# Swapping side chains on a nanobody against RsfS

A tryptophan sits on a strand of the bacterial ribosomal silencing factor RsfS, in a site that mixes hydrophobic side chains with acidic ones. That site is the target of the nanobody examined here. Every structure and every effect on binding below is computed, and none is measured.

Target sequence: MSPQDLARYVAALAYEKKARDIVVLDVEALVRYCDSFVLCTASNPRQVRAIANHLLRELKGFEGLRRGSVEGLNTARWVLVDFGDIVVHVFDEEARVFYDLDGLWSDAPKVELGDLAALLPDRTPMTQAG

Starting nanobody: QVQLVESGGGPVEAGGSLRLSCAASGRYVRNYDIAWFRQAPGKEREFLSVLKAIDESTSIADSVKGRFTMSRDPAKITVYLQMNGLKPEDTAVYYCAAGFAFPVSGYDKPEYYDDWGQGTQVTVSS

The two are predicted to dock like this:
């Protein structure tokens, strides 16, 4: 999986939890610690935590990613989830505007997302055995 | 980009106190972790403390814990280092530094900070 495909998949998982305003930035030329930022917006602190926790669960042990670590969960206005080469920033609506990472990183190329829903794993339950 | 200007250094007698200030400015200053480092002559830069942008939590190096305290004045976007019980071995140039919200394990490494102040000299006499 290419670095961009991996970042798109992470974005798709955020989308699955109803994240909005999802942007993937190629920052490999701009920062020393990762290749991509995934930015997204949630409506309230509960959804911020839900997105972060979903990413941590779904990407646990995922090939090409480090074990996730997280900052900011207590306040849940701005949460950083660190998977090594990909760092995810989850904001509530007010924080997305206030911190303006879109502006701060305006020089970073944006990765084309395409149809994020099409990237998601099949969520059909196993046929019931009983 | 964050602009950083340190002040409050100077001579002080052993056992004394100083409060260093770091005036931080820039369009995106609130997005940055702000840290204090020091460098004695002939030595590497030593991490002292960091204030994290994401949740305003702080970490203090074990070598100065109990003597040094970091704080912020939100109204003025100024970061402080309160230094008590100063010793001759605290003599150094003290720097503040700013880095964008990087991984938890990187805050004590100088190479992860993008912007640095000019430094302020602290000289502790016997």

Residues are numbered sequentially along each chain, without an antibody numbering scheme. All swaps are in the binder, and the starting nanobody is the first running best.

## S105R + Y112H

In the binder's CDR3, Ser105 has no lasting contact, and Tyr112 grazes target Arg32. Might this mutant be expected to bind more poorly?

Prediction: No, it should bind better, and it becomes the running best. Arg105 forms a salt bridge with target Asp82 and hydrogen-bonds to the backbone of target Tyr33 and Gly84, plausibly outweighing repulsion from target Arg66. His112 rests against target Arg32 and Tyr33, while binder Pro103 gains target Leu80 and Val87. This comparison cannot divide the credit between the swaps.

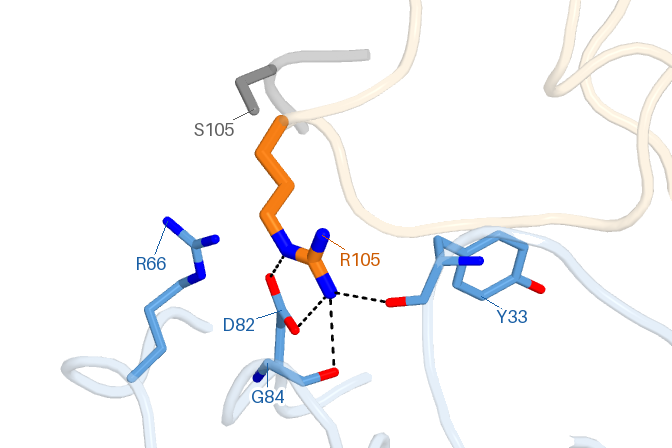
S105R, with the old side chain gray, the new one orange, and target Tyr33, Arg66, Asp82 and Gly84 blue. These views use one predicted model apiece and draw its polar contacts as dashes; only those that persist from model to model count as bonds in the text.

## F100E + R105K + E111R

Binder Phe100 nestles among target Phe37, Trp78, His89, Leu101, Leu104 and Trp105. Arg105 pairs with target Asp82, and Glu111 touches target Arg32. What should these swaps do to binding?

Prediction: They should weaken it greatly. Glu100 hydrogen-bonds to target Tyr33 but keeps only Trp105 from the old cluster, and neither Lys105 nor Arg111 finds a steady partner. Placing an acid in hydrophobic surroundings and losing the salt bridge are both likely costs.

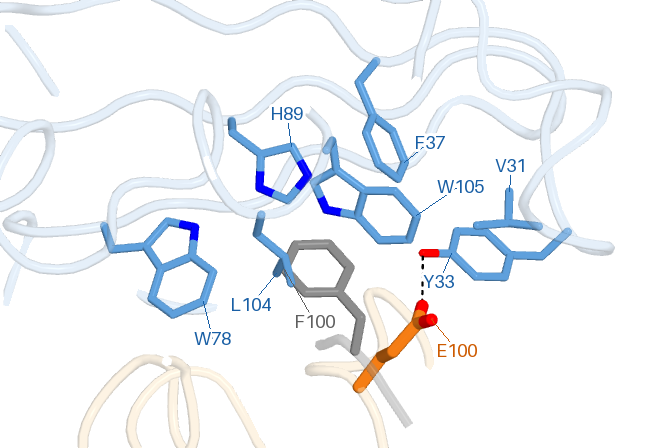
F100E among target residues including Tyr33, Phe37, Trp78 and Trp105.

## F100N + A101K + F102W

Binder Phe100 occupies the hydrophobic cluster, Ala101 touches target Trp78, and Phe102 lies against target Tyr33. Does the mutant lose or gain predicted affinity relative to the running best?

Prediction: It loses modelled affinity. Asn100 only brushes target Trp105, Lys101 has no stable contact, and Trp102 moves to target Phe37. Binder Val104 and Arg105 also lose hydrogen bonds, suggesting a poorly seated CDR3.

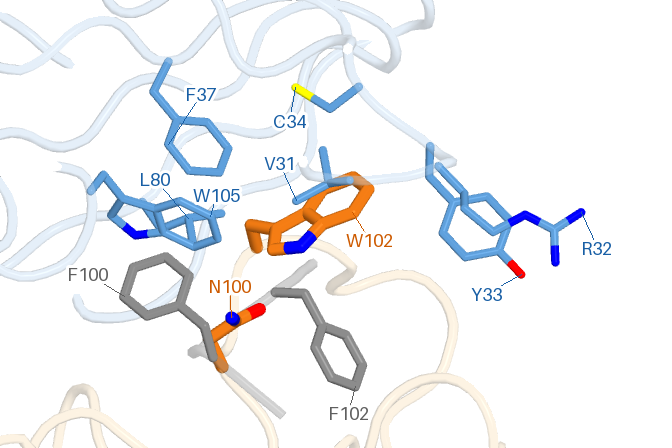
F102W and F100N near target Tyr33, Phe37, Leu80 and Trp105.

## R27Y + P103L

In CDR1, Arg27 forms a salt bridge with target Asp100, while CDR3's Pro103 fits against target Tyr33, Leu80, Asp82 and Val87. Is poorer binding to be expected?

Prediction: Yes, much poorer binding is expected. Neither new residue holds a contact. Proline's compact, rigid ring may shape the loop against the target's strands, although the lost salt bridge could also matter.

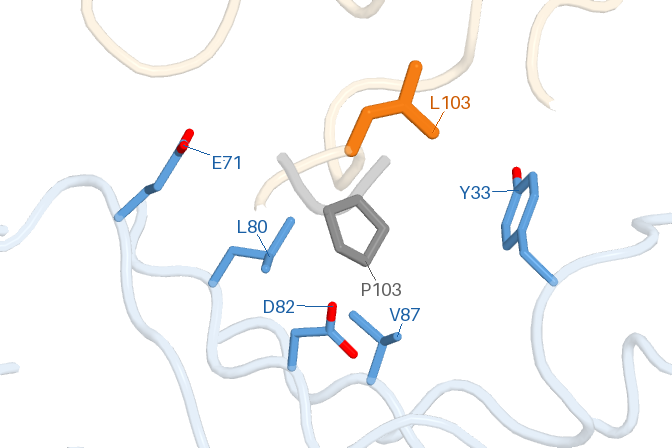
P103L beside target Tyr33, Leu80, Asp82 and Val87.

## R27G + K52Y + F102Y

Binder Arg27 pairs with target Asp100, CDR2's Lys52 pairs with target Glu71, and Phe102 touches target Tyr33. How is binding expected to respond?

Prediction: It should weaken sharply. Tyr102 still meets target Tyr33, but Gly27 and Tyr52 disengage. Removing the positive partners of the target's acids is the likeliest explanation.

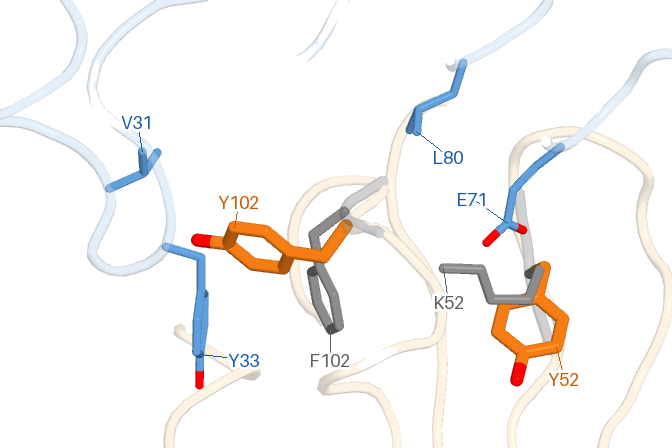
F102Y and K52Y with target Val31, Tyr33, Glu71 and Leu80.

## R30H + I54V + F100R

In CDR1, Arg30 touches target Phe98, and CDR2's Ile54 covers target Glu71, Trp78, Val79 and Leu80. Binder Phe100 fills the hydrophobic cluster. Is predicted affinity lost or gained?

Prediction: A gain is expected, and all three swaps join the running best. His30 keeps target Phe98, Val54 keeps target Glu71 and Trp78, and Arg100 lies along target Leu104 and Trp105. Binder Ala53 and Asp55 now reach target Trp78 and Gly72, respectively. Perhaps the smaller valine lets CDR2 settle while arginine's long stem preserves some packing, but no swap is tested alone.

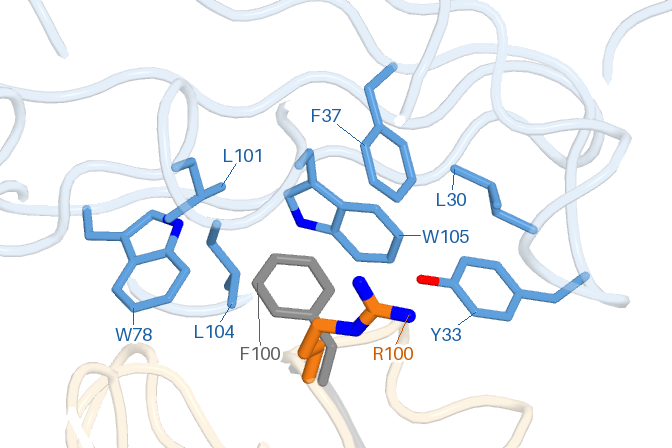
F100R among target residues including Phe37, Trp78, Leu104 and Trp105.

## H30L + K52N + P103N

Binder His30 touches target Phe98, Lys52 pairs with target Glu71, and Pro103 sits against target Tyr33, Leu80, Asp82 and Val87. Might this mutant be expected to bind less well?

Prediction: Yes, it should bind far less well. Leu30 retains its neighbour, but Asn52 offers only a hydrogen bond in place of the salt bridge, and Asn103 just skims target Tyr33 and Asp82. The neutral, polar amides probably replace neither lysine's charge nor proline's fit.

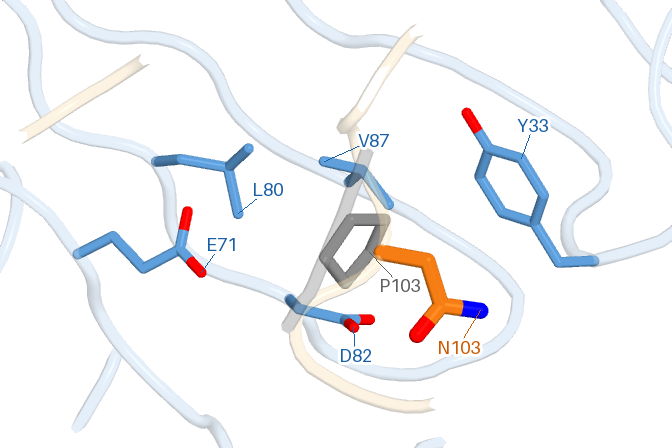
P103N facing target Tyr33, Leu80, Asp82 and Val87.

## Y28F + D55E + R105W

In CDR1, Tyr28 hydrogen-bonds to target Asp100. Binder Asp55 touches target Gly72, and Arg105 pairs with target Asp82. What should these swaps do to binding?

Prediction: They are expected to weaken it greatly. Phe28 lacks the bonding hydroxyl, Trp105 trades the salt bridge for a hydrogen bond, and binder Pro103 leaves target Leu80 and Val87. These losses apparently outweigh Glu55's new hydrogen bonds to target Asn74 and Thr75.

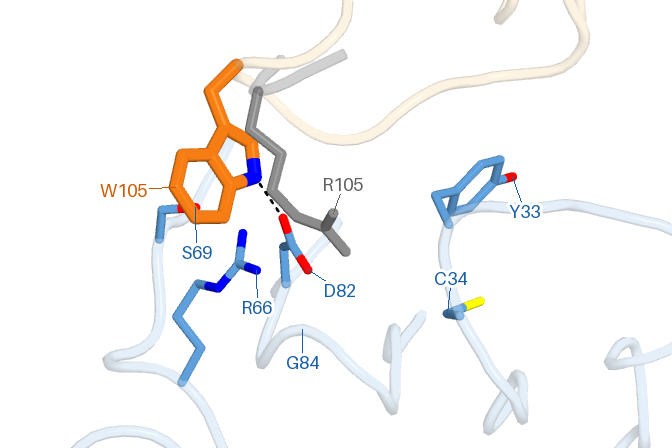
R105W near target Tyr33, Arg66, Asp82 and Gly84.

## H112Y

Binder His112 rests on target Tyr33, and this swap restores the starting tyrosine. Does the mutant lose or gain predicted affinity?

Prediction: It gains modelled affinity and becomes the running best. Tyr112 touches the same residue, so the contacts do not explain the gain. The result does suggest that S105R drove the earlier improvement from S105R + Y112H.

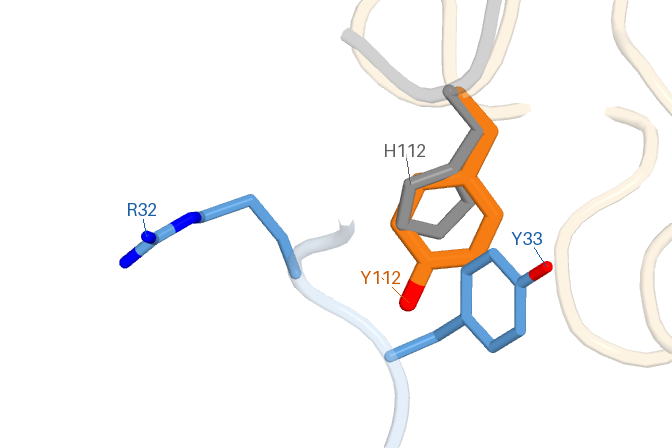
H112Y beside target Arg32 and Tyr33.

## A101M

Binder Ala101 sits against target Trp78. Would a methionine here be expected to bind more poorly?

Prediction: Yes, far poorer binding is expected. Met101 leaves the tryptophan, its backbone hydrogen-bonds to target Tyr33, and binder Pro103 loses target Leu80 and Val87. As lysine also lost the tryptophan contact here, there is probably little room for a long side chain.

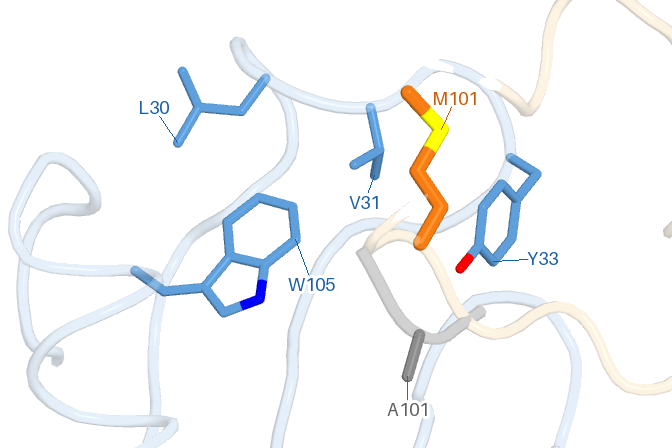
A101M, with the old binder laid onto the new pose, near target Leu30, Val31, Tyr33 and Trp105.

## K52R

Binder Lys52 forms a salt bridge with target Glu71. What is arginine predicted to do to binding?

Prediction: It should weaken binding severely, even though the salt bridge survives. Binder Pro103 loses target Leu80, binder Val104 and Arg105 lose hydrogen bonds, and binder Asp55 approaches the like-charged target Glu71. The bulkier arginine tip seems to disturb the surrounding fit, so charge alone appears insufficient.

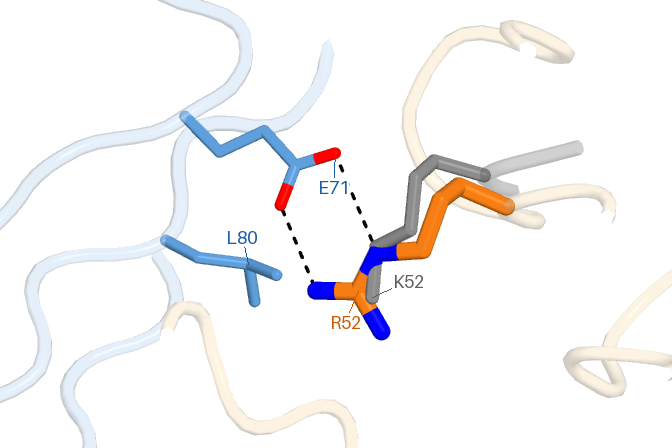
K52R with target Glu71 and Leu80.

## Y28M + N31Y + D55M

Binder Tyr28 contacts target Asp100, Gly103 and Leu104, Asn31 hydrogen-bonds to the backbone of target Tyr99, and Asp55 touches target Gly72. Should affinity fall or rise against the running best?

Prediction: Computed affinity falls steeply. Met28 loses target Asp100, Tyr31 bonds to the backbone of target Phe98 instead, and Met55 adds a contact with target Thr75. Altered CDR1 hydrogen bonding may be responsible, though the swaps cannot be separated.

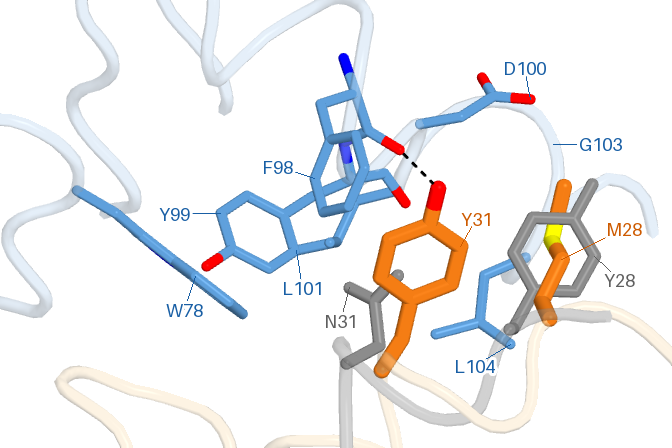
N31Y and Y28M along target Phe98, Tyr99, Asp100 and Leu104.

## H30T + D55E

Binder His30 leans on target Phe98 and Tyr99, and Asp55 touches target Gly72. Might weaker binding be expected?

Prediction: Yes, binding should be weaker. Glu55 again hydrogen-bonds to target Asn74 and Thr75, but Thr30 has no lasting contact and the nanobody shifts, taking Ala101 off target Trp78 and Phe102 off target Tyr33. The added bonds seem not to repay the lost packing.

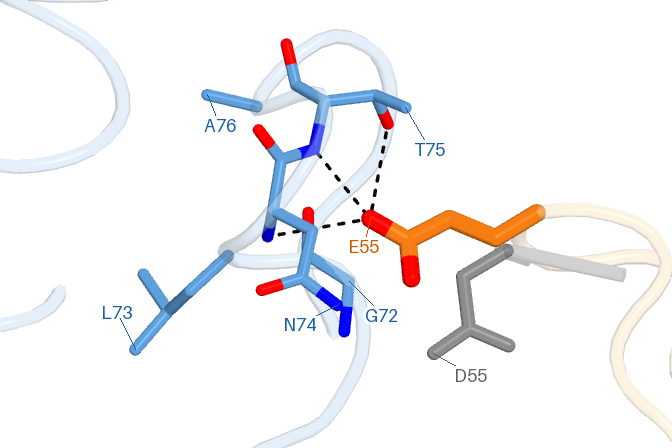
D55E beside the target stretch from Gly72 to Ala76.

## V54Y

Binder Val54 fits against target Glu71, Trp78 and Leu80. What should tyrosine do to binding?

Prediction: It is expected to weaken binding greatly. Tyr54 keeps those neighbours and hydrogen-bonds to target Glu71, but binder Lys52 loses its salt bridge to that acid, and binder Ala53 leaves target Trp78. The large ring probably crowds CDR2.

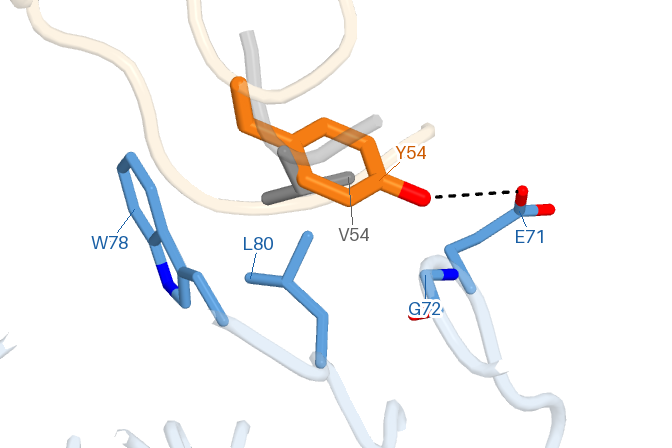
V54Y against target Glu71, Gly72, Trp78 and Leu80.

## R100I + F102T

Binder Arg100 lies along target Leu104 and Trp105, and Phe102 meets target Tyr33. Does this mutant lose or gain predicted affinity?

Prediction: A large loss is expected. Ile100 keeps arginine's partners, whereas Thr102 scarcely reaches target Tyr33 and Glu71. Lost aromatic packing is a plausible cause, though removing the positive charge may contribute.

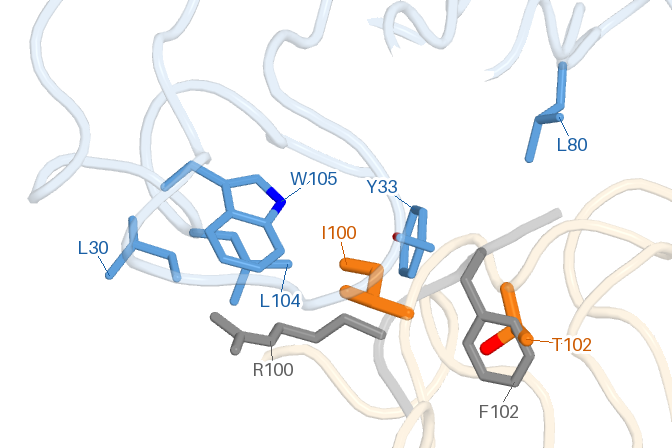
R100I and F102T near target Tyr33, Leu104 and Trp105.

## Y28N + V54F + Y112E

Binder Tyr28 bonds to target Asp100 and touches the adjoining helix. Val54 meets target Glu71, Trp78 and Leu80, and Tyr112 rests on target Tyr33. Is this mutant expected to bind more poorly?

Prediction: Yes, it should bind much more poorly. Asn28 only grazes target Asp100. Phe54 keeps valine's partners, but binder Ala53 and Asp55 lose theirs. Glu112 adds a hydrogen bond to the backbone of target Arg32, apparently too little to offset a looser CDR1 and CDR2.

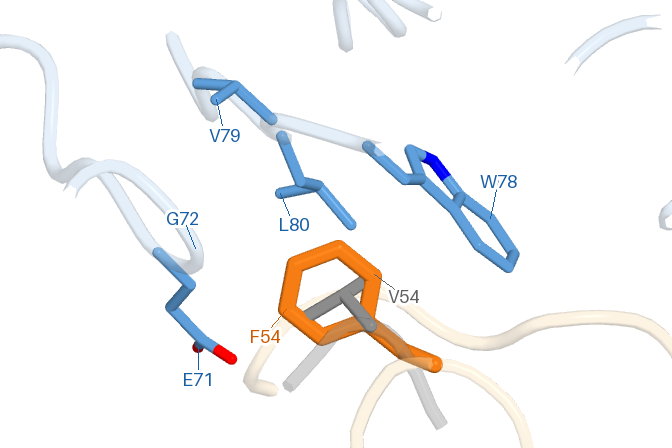
V54F with target Glu71, Gly72, Trp78, Val79 and Leu80.

## Y28V + F102W

Binder Tyr28 spans target Asp100, Gly103 and Leu104, while Phe102 touches target Tyr33. How should these swaps affect binding?

Prediction: They should weaken it sharply. Val28 falls out of contact, and Trp102 reaches target Val31, Cys34, Phe37 and Trp105 instead of Tyr33. Binder Val104 loses its backbone hydrogen bond to target Glu71, as in the earlier mutant containing F102W. Tryptophan may pull CDR3 out of place, but losing Tyr28 could matter as much.

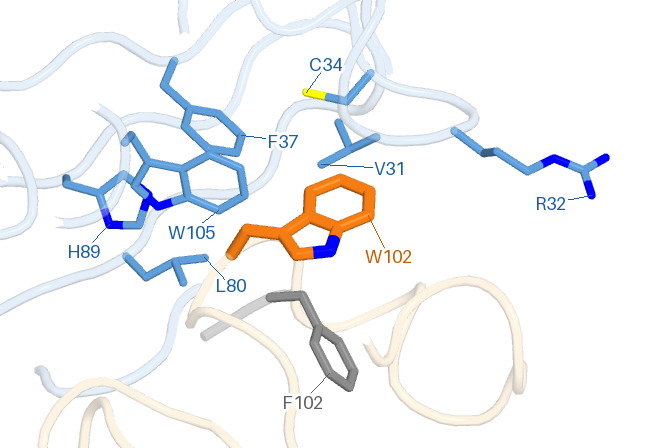
F102W among target residues including Val31, Cys34, Phe37 and Trp105.

## V54F

Binder Val54, against target Glu71, Trp78 and Leu80, now becomes phenylalanine with no accompanying swap. Is predicted affinity lost or gained?

Prediction: Much of the modelled affinity is lost. Phe54 adds target Gly72 to its contacts, yet binder Lys52 loses its salt bridge and binder Ala53 leaves target Trp78. Tyrosine has the same effects, which points to ring bulk rather than the hydroxyl.

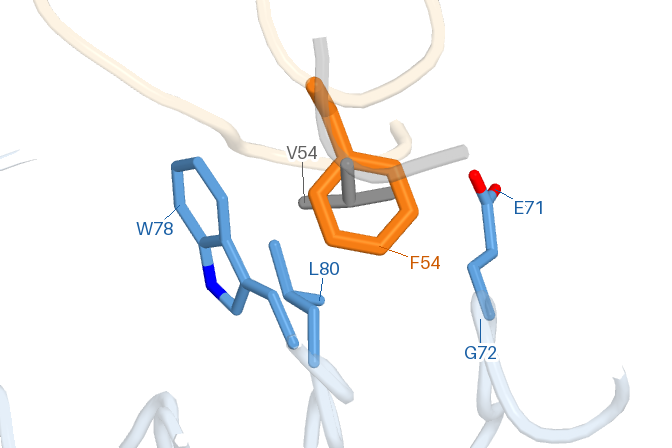
V54F against target Glu71, Gly72, Trp78 and Leu80.

## The resulting design

The overall best carries R30H + I54V + F100R + S105R, with Tyr112 restored. It is predicted to bind far better than the start, and its interface is modelled with confidence.

Final sequence: QVQLVESGGGPVEAGGSLRLSCAASGRYVHNYDIAWFRQAPGKEREFLSVLKAVDESTSIADSVKGRFTMSRDPAKITVYLQMNGLKPEDTAVYYCAAGRAFPVRGYDKPEYYDDWGQGTQVTVSS

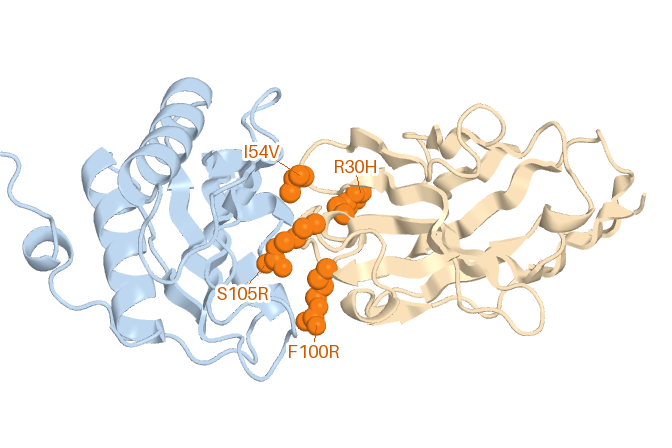
The whole final complex, with the target pale blue, the binder pale orange, and side chains that differ from the start as orange spheres.

## What RsfS wants from a binder

The predictions favor particular positive partners for the acids on the target's strands: binder Lys52 for Glu71 and binder Arg105 for Asp82. Around target Trp78 and Leu80 they favor compact binder residues, namely Ala53, Val54, Ala101 and Pro103.

Towards the edges, the favored design uses rings, with binder Phe102 and Tyr112 on target Tyr33, and binder Tyr28 and His30 along the target's helical stretch. There binder Asn31 adds a hydrogen bond, and binder Arg100 lies across target Leu104 and Trp105. Apart from Tyr112, these edge preferences rest on combined swaps and are less certain.

The clearest things to avoid are aromatic bulk at binder position 54, a long side chain at 101 and arginine at 52. Each can keep or add a local contact while costing others nearby, and the predictions favor side chains that leave their neighbours seated.